The target was a pectinesterase inhibitor domain-containing protein from Pentapetalae, possibly a single domain of a larger chain. Its site was a helical surface where an acidic stretch adjoined a hydrophobic patch, and the binder was a nanobody (VHH).

Target sequence: MISIRLIRYNVTDTRCNVKILLKDKNLDPYVRRCLMDCFELYSDAITSIKLAMKSYNTKKFYDANIQISSIMDAATTCEDGFKEKDDVVSPLTKKNEITFQLSAVTLSVMNLIKNNV

Starting nanobody: EVQLVESGGGLVQPGGSLRLSCAASGVTSSSYRMGWFRQAPGKGREFVATHMSVFGIGRTNYADSVKGRFTISRDNAGNSVYLQMNSLRAEDTAVYYCLFREFDLSSFTTSPRYWGQGTQVTVSS

Folding the sequences together gives this model.
Amino acid sequence: MISIRLIRYNVTDTRCNVKILLKDKNLDPYVRRCLMDCFELYSDAITSIKLAMKSYNTKKFYDANIQISSIMDAATTCEDGFKEKDDVVSPLTKKNEITFQLSAVTLSVMNLIKNNV
Amino acid sequence: EVQLVESGGGLVQPGGSLRLSCAASGVTSSSYRMGWFRQAPGKGREFVATHMSVFGIGRTNYADSVKGRFTISRDNAGNSVYLQMNSLRAEDTAVYYCLFREFDLSSFTTSPRYWGQGTQVTVSS
Repeated sequence: MISIRLIRYNVTDTRCNVKILLKDKNLDPYVRRCLMDCFELYSDAITSIKLAMKSYNTKKFYDANIQISSIMDAATTCEDGFKEKDDVVSPLTKKNEITFQLSAVTLSVMNLIKNNV
Repeated sequence: EVQLVESGGGLVQPGGSLRLSCAASGVTSSSYRMGWFRQAPGKGREFVATHMSVFGIGRTNYADSVKGRFTISRDNAGNSVYLQMNSLRAEDTAVYYCLFREFDLSSFTTSPRYWGQGTQVTVSS
């Protein structure tokens, strides 16, 4: 499924961007903490998408759902962290939205496949 | 309209335990994210733990600072989540807020974030 490959590209690209953003030694301490959390979340997401690709290719859709759902949760958790402090602007909003939307499409399609014989 | 009611906060000594509860009403979706954030004085809200359900399949996630000490769980009979907090430390002192958000996976959108009023947890000798 092409959406799974798009997730892999997007989560890899997002983690790279977080690493670049963390090189700024003048970051607000709250923003730095949020970016560190997002780096961990997206590092885990890269592992999850590799496992999901394997599970999907072997028709283990329950296991694939678990892995893709964790990626969707990573995106929402990363974005929510920035939005918990007033006047903090997330530098990752668009990338988190894309991760969420690709994950949601993938989960919806897998759920239809699982329920149809 | 989703409403959240938190309970279970209090004063506890370092190394002690507390169990927080969050009861949700008005929930309409089987796909949602529910969990806990906390806020220490003078700081922003910090992620603690989540339970997420997608097409009825659940998952949990934890902040590194609480892994191995905190456990999130769900009441199978209702729309309640719990946070078991063990081995509490002074840095865990905060107001703990329940968060709830529904997902619409057919339209790829989310509801607004719903927050509880908060429950105080104080860890002090």

All structures and binding effects described here were computed, and none was measured. Numbering is sequential along each chain and follows no antibody scheme. Each candidate was built on, and compared with, the best design so far, called the reference. Mutated residues belong to the binder, and their contact partners to the target.

Phe103 to Gly, in CDR3, merited attention because it was predicted to impair binding. The phenyl ring had rested against the target's Met72 and Phe100, and the glycine variant could not be placed reliably. Removing the side chain probably cost hydrophobic burial and loosened the loop.

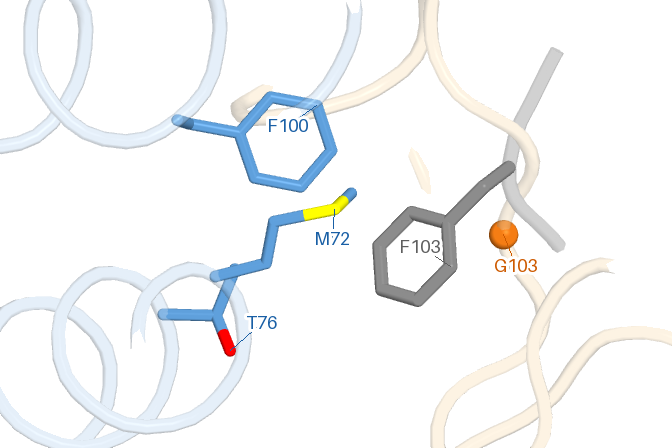
Phe103 to Gly beside target Met72, Thr76 and Phe100, with the old side chain gray, the new one orange and target residues blue, as in all close-ups. The close-ups each come from a single predicted structure, whose polar contacts are dashed; the discussion ignores those that don't recur across predictions.

For Phe108 to Val, also in CDR3, the predicted advantage lay with the reference. Phenylalanine had covered Ala104 and Val105, whereas valine met Phe100 and Gln101 instead, and binder Arg59 lost its hydrogen bond to the Ile66 backbone. A short side chain branched next to the backbone may have fitted this position poorly.

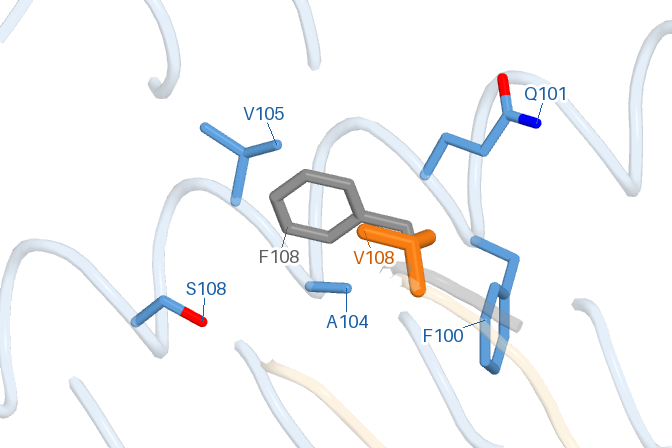
Phe108 to Val near target Phe100, Gln101, Ala104, Val105 and Ser108.

Once Arg101 to Tyr was made in CDR3, the binder was expected to grip the target about as tightly as the reference. A hydrogen bond to Asp80 replaced the salt bridge. The charge seemed dispensable, perhaps because binder Arg33 and Arg113 also paired with Asp80. The mutation was not retained.

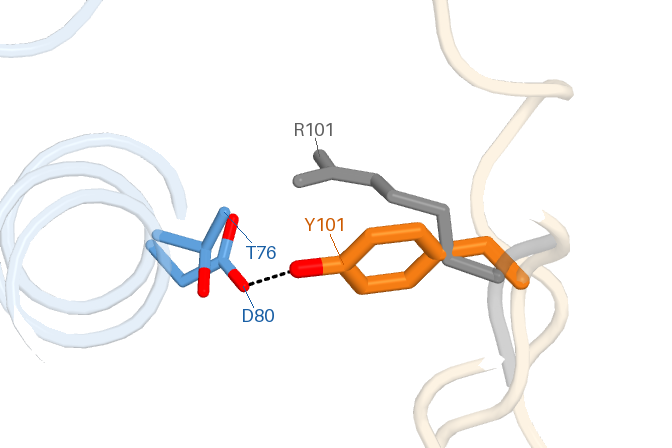
Arg101 to Tyr with target Thr76 and Asp80.

The CDR3 mutant Thr109 to Met looked like a step backward in the predictions. Threonine had only grazed Phe100, while methionine reached Glu79, Thr93 and Glu97. However, binder Phe103 left Met72, and binder Phe108 left Ala104 and Val105. The longer side chain apparently traded hydrophobic packing for contact with a polar surface.

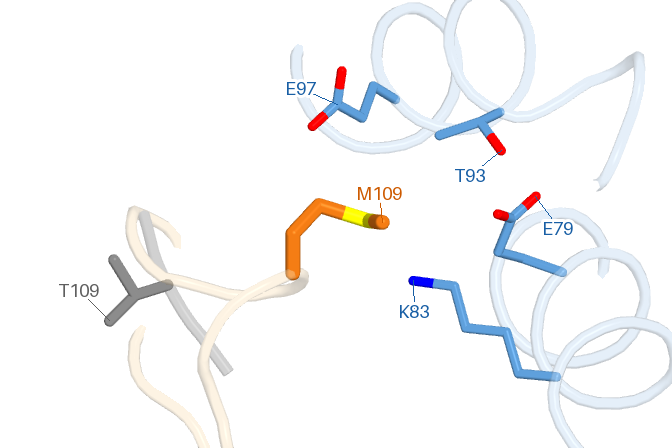
Thr109 to Met near target Glu79, Lys83, Thr93 and Glu97, with the old binder superposed on the new pose.

With Phe55 to Met in CDR2 and Leu105 to Asp in CDR3, modelled binding was far weaker. Phe55 had lain against Leu107, Ser108 and Asn111. Leu105 had contacted Met72 and Ala104, with a backbone hydrogen bond to Ser108. No dependable pose emerged. Losing the ring or burying a carboxylate could each have been costly, but the effects were not separated.

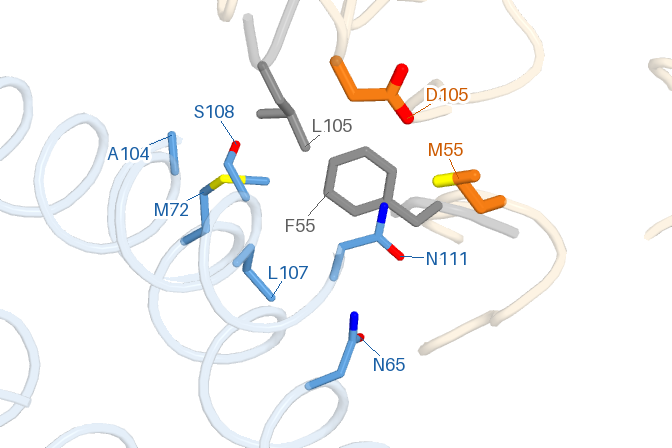
Phe55 to Met and Leu105 to Asp, overlaid on the earlier pose, near target Met72, Ala104, Leu107, Ser108 and Asn111.

According to the prediction, the candidate combining Phe55 to Gln and Ile57 to Val, both in CDR2, bound far worse than the reference. Its placement was uncertain. Glutamine put a polar amide where the ring had met Leu107, and valine shortened a side chain that had touched Tyr62 and Asn65. Loss of the ring was a plausible cause, though it was not tested alone.

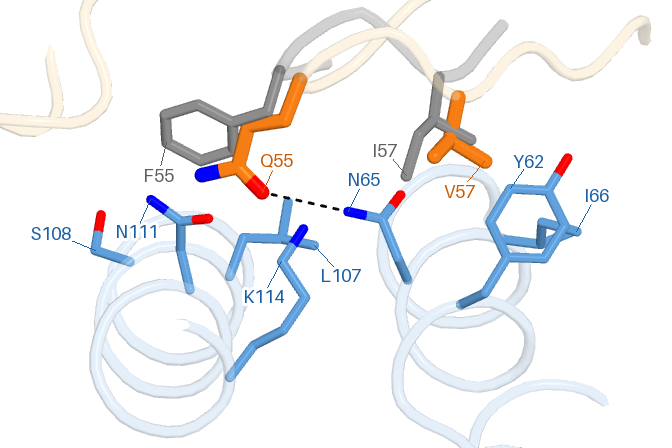
Phe55 to Gln and Ile57 to Val with target Tyr62, Asn65, Leu107, Ser108 and Asn111.

Arg33 to Glu in CDR1, together with Leu105 to Gln, was notable for a large predicted loss of binding. Binder Arg33 had formed salt bridges with Asp73 and Asp80 and a hydrogen bond to Thr77. The variant had no trustworthy pose. Glutamate would be expected to repel both aspartates, but glutamine also removed a hydrophobic side chain from Met72 and Ala104, so either mutation could have contributed.

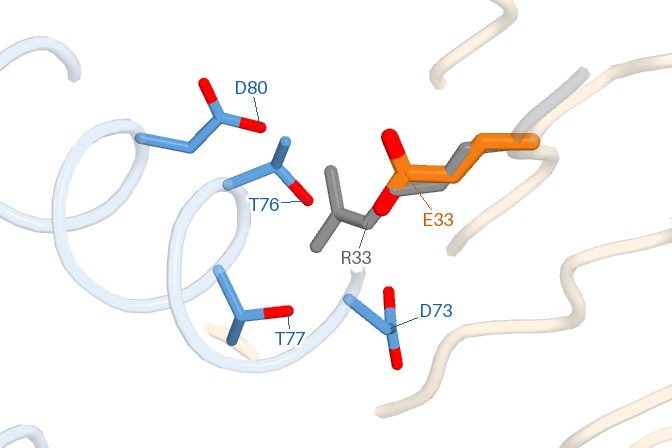
Arg33 to Glu, overlaid on the earlier pose, facing target Asp73, Thr76, Thr77 and Asp80.

Between Phe108 to Ile and the reference, the prediction favored the reference. No reliable arrangement replaced the ring's packing against Ala104 and Val105. Isoleucine, like valine, branches at the beta carbon, suggesting that hydrophobicity was insufficient without a suitable shape.

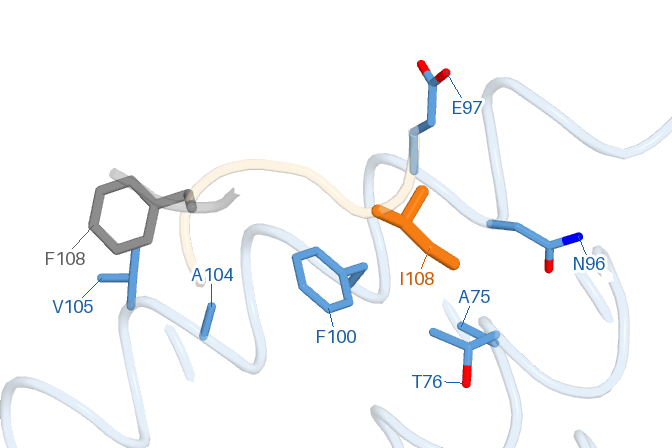
Phe108 to Ile, overlaid on the earlier pose, near target Phe100, Ala104 and Val105.

Once Arg101 to His and Phe108 to Leu were introduced, the binder was expected to hold the target more tightly, and this candidate became the reference. Histidine gave up the Asp80 salt bridge and found no lasting partner, while leucine only brushed Ala104. Elsewhere, binder Arg33 gained Thr76, framework Phe37 gained Asp80, and framework Glu46 formed a salt bridge with the target's own Arg33. The mutated residues' contacts did not explain the gain, and neither mutation could be credited alone.

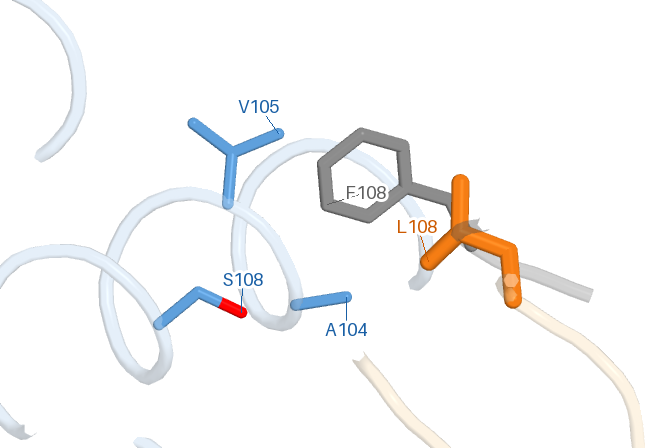
Phe108 to Leu beside target Ala104, Val105 and Ser108.

The CDR3 mutant Thr110 to Leu appeared to be an improvement in the model and became the reference. Threonine had no persistent contact in the preceding design, whereas leucine nestled against Thr76 and Phe100. Binder Leu108 also settled onto Ala104, and binder Arg113 recovered a salt bridge with Glu84. The larger nonpolar side chain probably filled unused space at the edge of the hydrophobic patch.

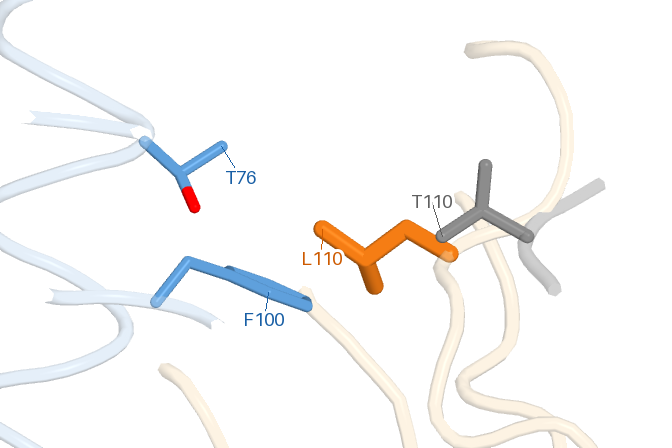
Thr110 to Leu with target Thr76 and Phe100.

With Arg59 to Lys in CDR2, computed binding was far stronger, and the mutation was carried forward. Arginine had hydrogen-bonded to Ser48 and Ser70 and leaned on Ile66 and Ser70. Lysine kept the Ser48 bond, while its backbone bonded to Ser70 and to the backbone of Ile66. Binder Phe55 gained Asn65, Met110 and Lys114 as binder Ile57 withdrew from Tyr62, Asn65 and Ile66. The slimmer cation may have let the loop sit more favorably against the helix.

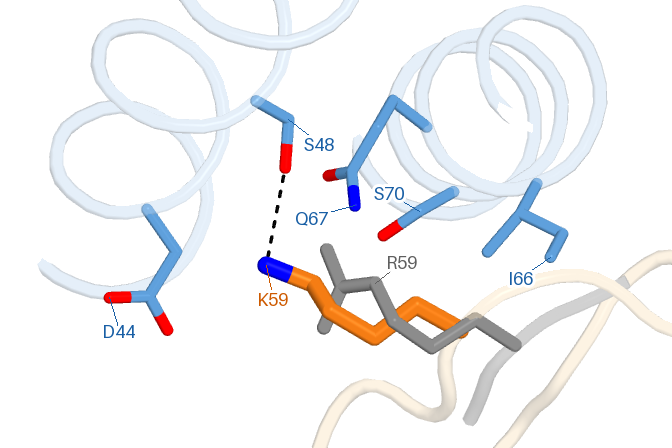
Arg59 to Lys among target Asp44, Ser48, Ile66, Gln67 and Ser70.

The variant carrying Arg33 to Lys and Phe103 to Tyr was predicted to bind far worse than the reference. Lysine preserved the Asp73 and Asp80 salt bridges. Tyrosine kept Met72 and Phe100, lost Ala104 and hydrogen-bonded to Thr76. Binder Glu46 lost its salt bridge with target Arg33 and approached the like-charged Asp37, and binder Val54 left Leu107. These shifts may have mattered, but the largely conserved local contacts did not account for so large a loss.

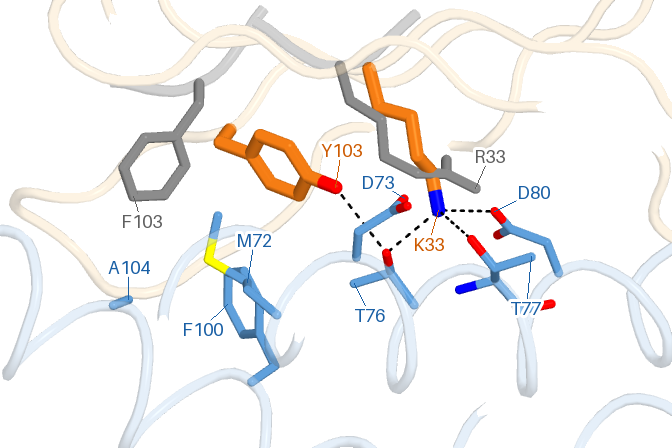
Arg33 to Lys and Phe103 to Tyr with target Met72, Asp73, Thr76, Asp80 and Phe100.

Ile57 to Leu was of interest because it left predicted binding about the same, so the reference stood. Isoleucine had only skimmed Tyr62 and Ile66. Leucine pressed against both and against Asn65, and added a backbone hydrogen bond to Ser69. Binder Phe55 meanwhile exchanged Asn65, Met110 and Lys114 for Ser108, possibly offsetting the gain.

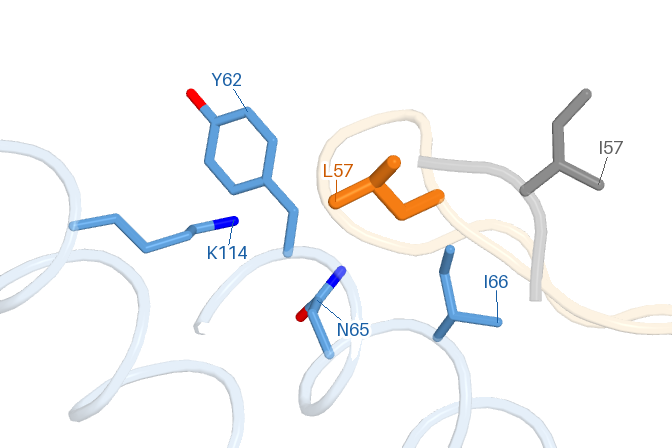
Ile57 to Leu near target Tyr62, Asn65, Ile66 and Lys114.

In the comparison of His51 to Ser, in CDR2, with the reference, the reference had the computed advantage. Both residues made only marginal contact with Asp73. Binder Phe55 lost Asn65, Met110 and Lys114, but it had done so without a net penalty in the previous candidate. The contacts thus left the result unexplained, although histidine may have supported the loop's shape.

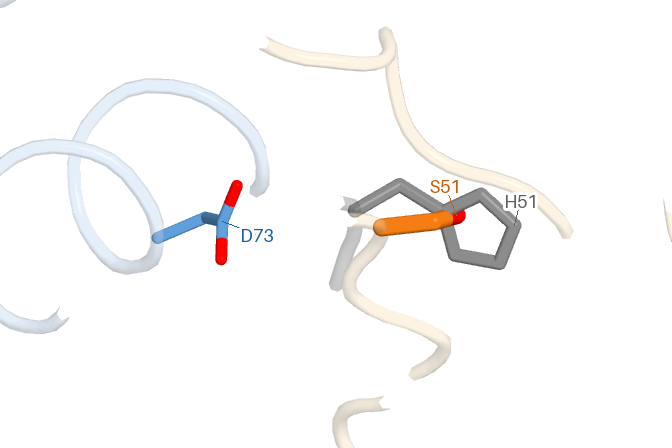
His51 to Ser beside target Asp73.

After Ile57 to Gly, the binder was expected to hold the target about as firmly as the reference, which was kept. Glycine lay only loosely against Tyr62, Asn65, Ile66 and Ser69, and binder Val54 gained a backbone hydrogen bond to Asn65. Since leucine and glycine were both tolerated, this side chain apparently contributed little in the Lys59 background.

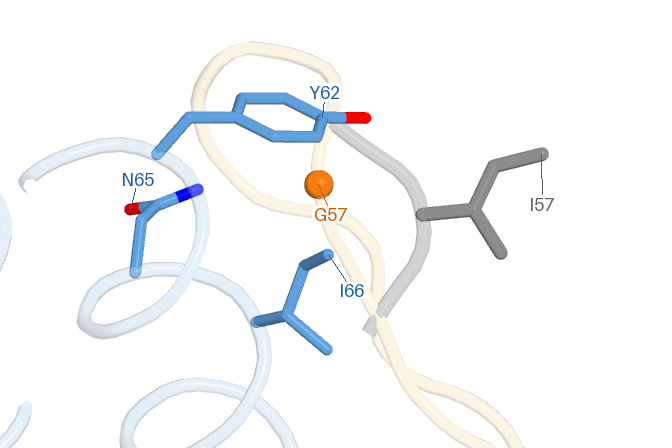
Ile57 to Gly with target Tyr62, Asn65 and Ile66.

The best design overall carried Arg59 to Lys, Arg101 to His, Phe108 to Leu and Thr110 to Leu. It had a confidently modelled interface and was predicted to bind far better than the starting nanobody.

Best design: EVQLVESGGGLVQPGGSLRLSCAASGVTSSSYRMGWFRQAPGKGREFVATHMSVFGIGKTNYADSVKGRFTISRDNAGNSVYLQMNSLRAEDTAVYYCLFHEFDLSSLTLSPRYWGQGTQVTVSS

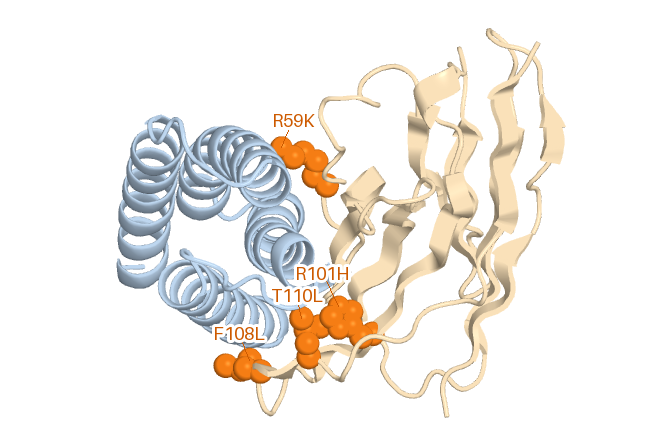
The whole final complex, with the target pale blue, the binder pale orange and side chains that differ from the start as orange spheres.

Overall, the predictions favored a binder that met the target's acidic stretch with positive charge, with binder Arg33 facing Asp73 and Asp80 and binder Arg113 facing Asp80 and Glu84. Over the patch formed by target Met72, Phe100, Ala104 and Val105, they favored nonpolar CDR3 side chains: Phe103, Leu105, Leu110 and, in company with His101, Leu108. In CDR2 they favored Lys59 against target Ser48, Ile66 and Ser70, and the best design kept Phe55 beside target Met110, Asn111 and Lys114. Binder position 57 was permissive once Lys59 was present, and position 101 did not require arginine.

The predictions disfavored glycine at binder position 103, beta-branched residues at 108, methionine at 109 and serine at 51. They also argued against replacing binder Arg33 or Phe55, making position 105 polar or placing tyrosine at 103, although that evidence came only from paired mutations.